User: The target is the bacterial phage tail tube protein, TTP: MRDLHNNIHPKRVISPVSVSDNTAQVGQIIDRQGYESLEYIIATGSLADADVTFTVLLEESDDSGMSPASAVDDADLLGTEALAGFQYDDDNKTRKLGYKGNKRYTRLTITPVGNTSAALLCAVAVLGDPANAPTDNPPE
The starting antibody Fv, numbered sequentially along each chain, is: VH: QVQLQESGPGLVKPSETLSLTCTVSGFSKSKFGVHWVRQAPGKGLEWLGVIKHKDKTYYNTPFTSRLTISVDTSKNQFSLKLSSVTAADTAVYYCARGVAGSLDHWGQGTLVTVSS VL: EIVLTQSPDFQSVTPKEKVTITCRASQSAIFIIHWYQQKPDQSPKLLIKHTSELASGIPSRFSGSGSGTDFTLTINSLEAEDAATYYCQQQGGTSLTFGQGTKLEIK
Every structure and effect on binding discussed here comes from computation, not experiment.

If light-chain Ile30Phe were the only difference from this first parent, would binding remain the same?

Reply: No, it is predicted to decrease. Ile30 grazes target Thr111 and Val113. The larger ring may fit poorly against that strand, but the variant has no reliable placement to confirm this.

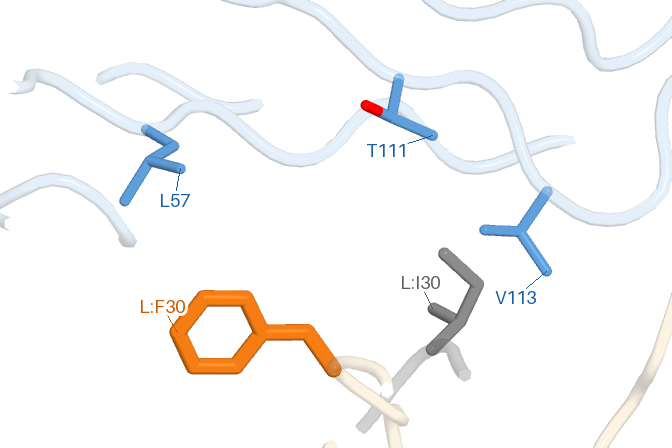
Light-chain Ile30Phe near target Thr111 and Val113, with the old side chain gray, the new one orange and target residues blue. Throughout, dashed lines are the polar contacts of just the one model drawn; the text goes by what most predictions agree on, which may be fewer bonds.

User: Does heavy-chain Tyr58Leu make the association less stable?

Reply: Yes, the modelled association is less stable. Tyr58 rests against target Thr116. Leucine's contacts are uncertain, but it may lack the reach and flat face to cover that threonine.

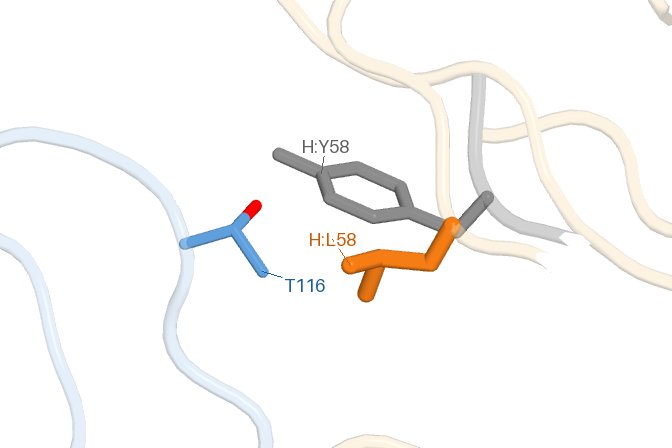
Heavy-chain Tyr58Leu beside target Thr116.

User: Rate heavy-chain His35Tyr: helps, hurts, or neutral?

Reply: It hurts predicted binding badly. His35 just reaches target Asp51. The variant cannot be placed with confidence, so crowding by the longer tyrosine is only an inference.

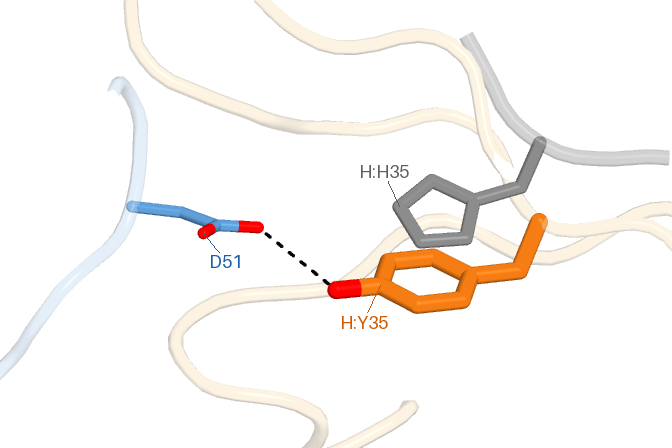
Heavy-chain His35Tyr beside target Asp51.

User: Would heavy-chain Gly101Ala + light-chain Gly93Arg be considered affinity-maturing?

Reply: No, it sharply erodes predicted affinity. Gly101 hydrogen-bonds to target Asp51, backbone to backbone, while Gly93 brushes target Asn22 and Gly114. Either site may lack room for a side chain, but the new geometry is unresolved and the effects cannot be separated.

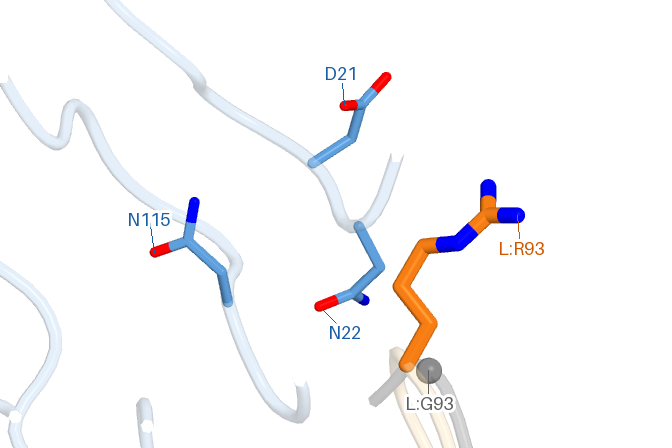
Light-chain Gly93Arg, overlaid on the parent's pose, near target Asp21, Asn22 and Asn115.

User: Does heavy-chain Lys52Gln strengthen or weaken the complex?

Reply: It weakens the modelled complex. Lys52 forms salt bridges with target Asp49 and Asp51 and lies against Thr116. Glutamine's position is uncertain, but losing the positive charge beside this acidic loop is a likely cause.

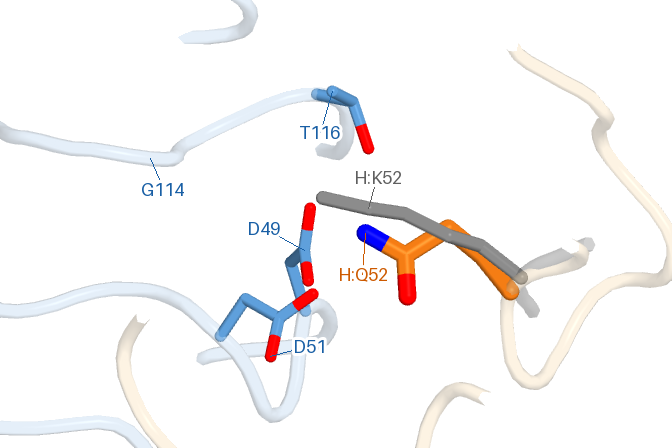
Heavy-chain Lys52Gln, overlaid on the parent's pose, near target Asp49, Asp51 and Thr116.

User: If heavy-chain Ala100Ser + light-chain Gln91Met were the only differences from the parent, would binding remain the same?

Reply: No, it is expected to fall steeply. Ala100 shares a backbone hydrogen bond with target Ala50 and touches Tyr88, while Gln91 meets target Gly114. A hydroxyl may suit the alanine's niche poorly, though no dependable structure emerges and either substitution could be responsible.

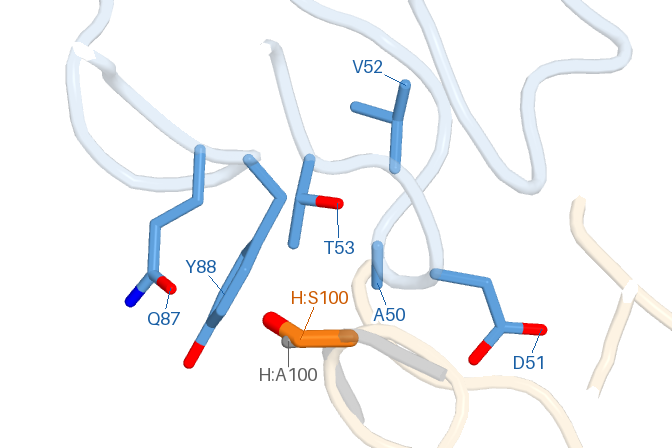
Heavy-chain Ala100Ser, overlaid on the parent's pose, near target Ala50, Gln87 and Tyr88.

User: Does heavy-chain Phe32Met + Lys56Glu make the association less stable?

Reply: Yes, predicted stability drops, so the starting design remains the parent. Phe32 sits against target Ala50 and Tyr88, and Lys56 hydrogen-bonds to target Ser117 and the Thr116 backbone. The new contacts are unclear; losing the ring or bringing negative charge toward an acidic surface could each matter.

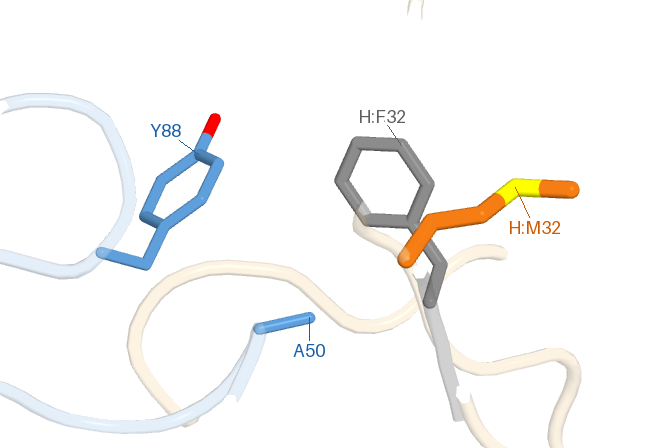
Heavy-chain Phe32Met beside target Ala50 and Tyr88.

User: Rate light-chain Phe31Ile + Gln91Leu: helps, hurts, or neutral?

Reply: It helps predicted binding, and this variant becomes the parent. Position 31 has no consistent target contact before or after. Leu91 keeps glutamine's contact with target Gly114 and also presses against Asp51. Elsewhere, heavy-chain His35 gains a hydrogen bond to target Asp51, and heavy-chain His53 meets target Ala48. Leucine may help seat that loop, but this round does not isolate its contribution.

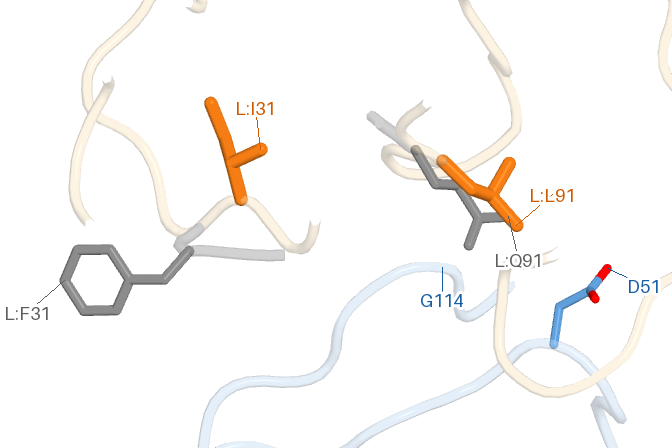
Light-chain Phe31Ile + Gln91Leu, with target Asp51 and Gly114.

User: Would heavy-chain Asp55Gly + Val99Leu be considered affinity-maturing?

Reply: No, computed affinity falls a long way. Asp55 has no persistent target contact, whereas Val99 touches target Tyr88 and hydrogen-bonds through its backbone to Asp51. Leucine might crowd this spot, or glycine might loosen its own loop; the complex is too uncertain to tell.

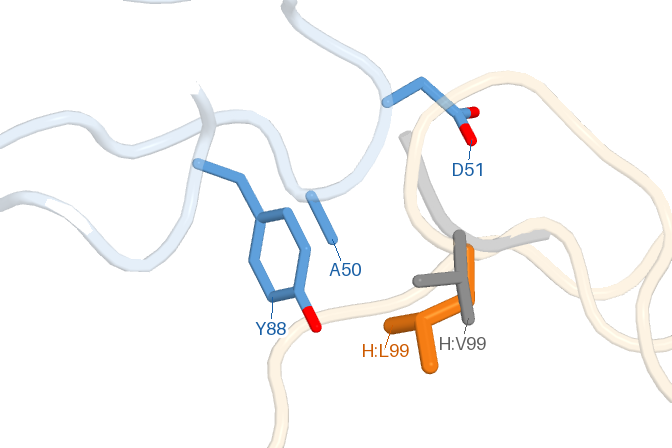
Heavy-chain Val99Leu, overlaid on the parent's pose, near target Ala50, Asp51 and Tyr88.

User: Does light-chain Thr94Asn strengthen or weaken the complex?

Reply: It is predicted to weaken it. Thr94 skims target Thr116, and asparagine adds only faint contacts with target Asn22, Gly114 and Asn115. Meanwhile, heavy-chain His53 loses target Ala48, heavy-chain Lys56 loses its hydrogen bond to target Ser117, and light-chain Ile32 loses target Val113. Those losses seem to outweigh the additions.

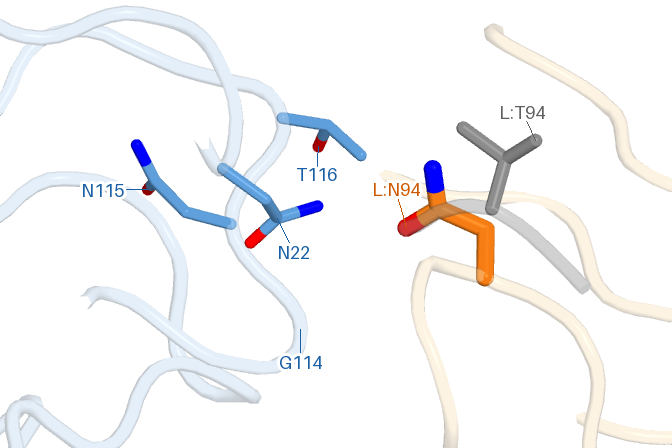
Light-chain Thr94Asn among target Asn22, Gly114, Asn115 and Thr116.

User: With only heavy-chain Gly101Ala + light-chain Ile32Ser changed, would binding remain the same?

Reply: No, a large decrease is predicted, with no trustworthy bound structure. In the parent, Gly101 bonds to the backbone of target Asp51, and Ile32 covers target Thr53, Thr55 and Val113. Serine would offer less nonpolar surface. Gly101Ala again accompanies a steep loss, making it suspect without isolating it.

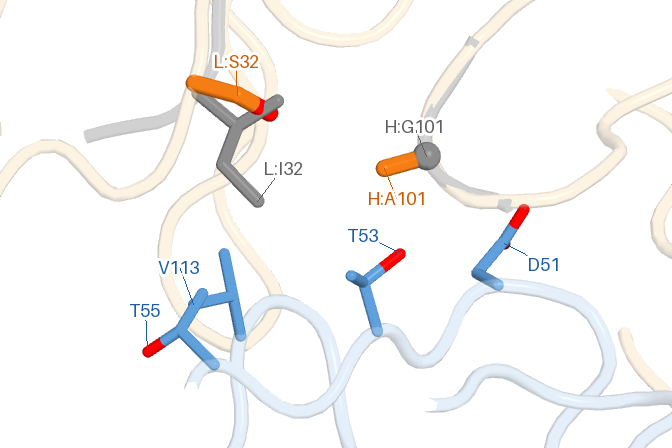
Heavy-chain Gly101Ala + light-chain Ile32Ser, overlaid on the parent's pose, with target Asp51, Thr53, Thr55 and Val113.

User: Does heavy-chain His53Asp + light-chain Ile32Leu make the association less stable?

Reply: Yes, far less stable in the prediction. His53 contacts target Ala48 and hydrogen-bonds to Ser117, while Ile32 lies across target Thr53, Thr55 and Val113. Aspartate could be repelled by the acidic loop, and leucine's different branching could spoil the fit, but neither can be located reliably.

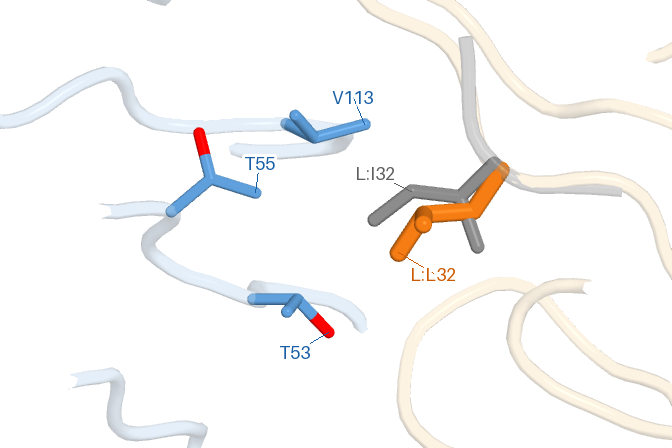
Light-chain Ile32Leu, overlaid on the parent's pose, near target Thr53, Thr55 and Val113.

User: Rate heavy-chain Gly33Val: helps, hurts, or neutral?

Reply: It helps computed binding and is carried into the new parent. Gly33 has no regular target contact, and valine only lightly touches target Ala50 and Asp51. However, heavy-chain Lys31 gains a salt bridge to target Asp91 and hydrogen bonds to the backbones of Leu47 and Tyr88. Heavy-chain Phe32 lets go of target Ala50 and Tyr88, and heavy-chain Lys56 loses its bond to target Ser117. The benefit may therefore be indirect, with valine repositioning its loop in the lysine's favor at position 31.

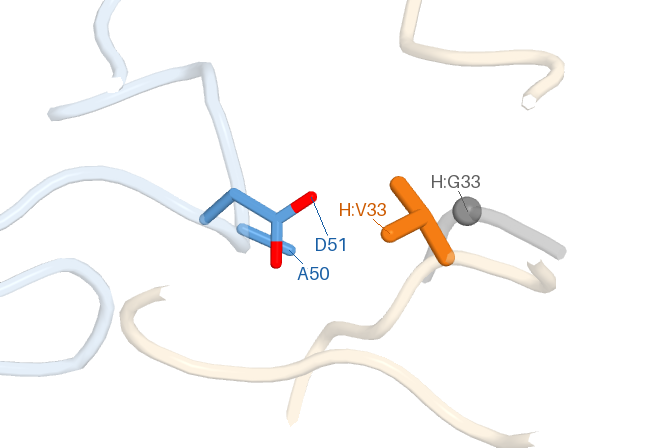
Heavy-chain Gly33Val beside target Ala50 and Asp51.

User: Would heavy-chain Lys31Leu + light-chain Leu91Tyr be considered affinity-maturing?

Reply: No, it erodes predicted affinity. Leu31 keeps none of the lysine's salt bridging, hydrogen bonding or packing. Tyr91 still contacts target Asp51 and adds a hydrogen bond to it, and the light-chain Gly92 backbone bonds to target Asn22. But heavy-chain His35 and Ala100 lose their bonds to target Asp51 and Ala50, respectively, and heavy-chain Lys52 leaves target Thr116. The new bonds apparently fail to compensate.

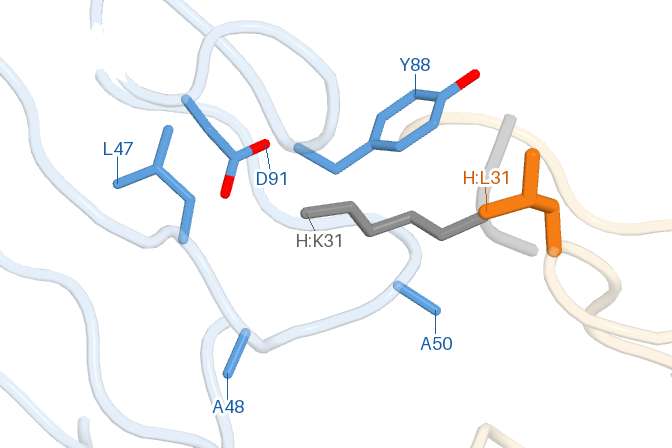
Heavy-chain Lys31Leu near target Leu47, Ala50, Tyr88 and Asp91.

User: Does heavy-chain Ala100Pro + light-chain Leu91Ile strengthen or weaken the complex?

Reply: It greatly weakens the modelled complex and leaves its arrangement uncertain. Ala100 bonds to the backbone of target Ala50 and nestles against Gln87 and Tyr88, while Leu91 contacts target Asp51. Proline removes a backbone hydrogen-bond donor and constrains the loop, a plausible cause, although isoleucine may contribute.

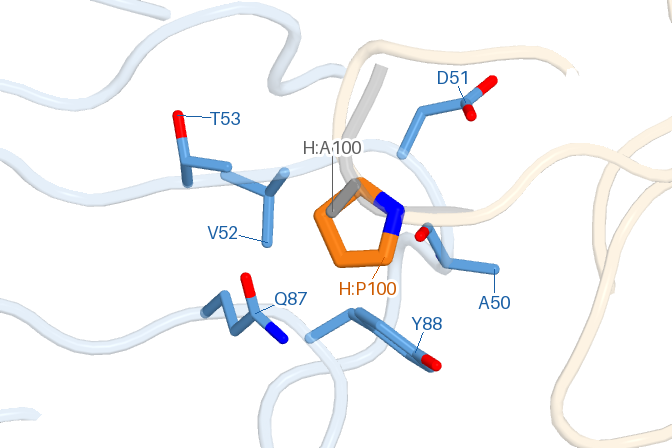
Heavy-chain Ala100Pro, overlaid on the parent's pose, near target Ala50, Gln87 and Tyr88.

User: Which design is best overall?

Reply: The one carrying heavy-chain Gly33Val with light-chain Phe31Ile + Gln91Leu. Its predicted binding is far better than the starting design's, and its interface is modelled with moderate confidence.

Its sequence is: VH: QVQLQESGPGLVKPSETLSLTCTVSGFSKSKFVVHWVRQAPGKGLEWLGVIKHKDKTYYNTPFTSRLTISVDTSKNQFSLKLSSVTAADTAVYYCARGVAGSLDHWGQGTLVTVSS VL: EIVLTQSPDFQSVTPKEKVTITCRASQSAIIIIHWYQQKPDQSPKLLIKHTSELASGIPSRFSGSGSGTDFTLTINSLEAEDAATYYCQQLGGTSLTFGQGTKLEIK

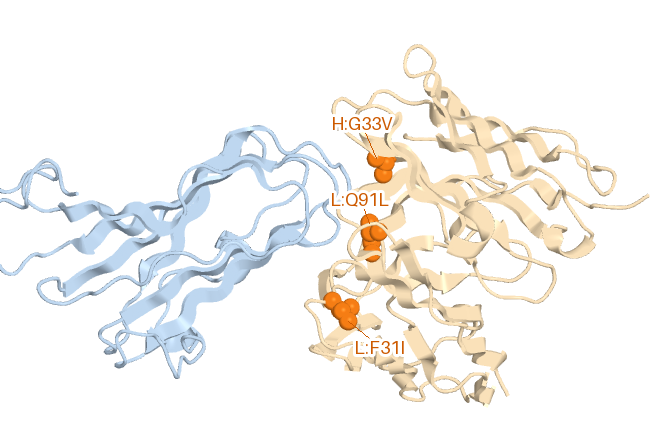
The whole final complex, with the target pale blue, the binder pale orange and side chains that differ from the start as orange spheres.

User: What does this target want from a binder?

Reply: The predictions favor a close grip on the target loop around Asp49, Ala50 and Asp51, together with nearby Tyr88. On the heavy chain, that means positive charge at 52 for target Asp49 and Asp51, lysine at 31 for target Asp91, valine at 33, and histidine at 35 for hydrogen bonding. Heavy-chain Val99, Ala100 and Gly101 supply compact packing and backbone bonds, while Tyr58 lays a ring against target Thr116.

On the light chain, they favor aliphatic side chains: isoleucines at 30 and 32 over the target strands around Val113, and leucine at 91 beside target Asp51.

They disfavor larger rings at heavy-chain 35 or light-chain 30, glutamine at heavy-chain 52, leucine at heavy-chain 58, and asparagine at light-chain 94. Removing heavy-chain Lys31, enlarging heavy-chain 99 to 101, or placing acids at heavy-chain 53 or 56 also looks unfavorable, though that evidence comes only from paired substitutions.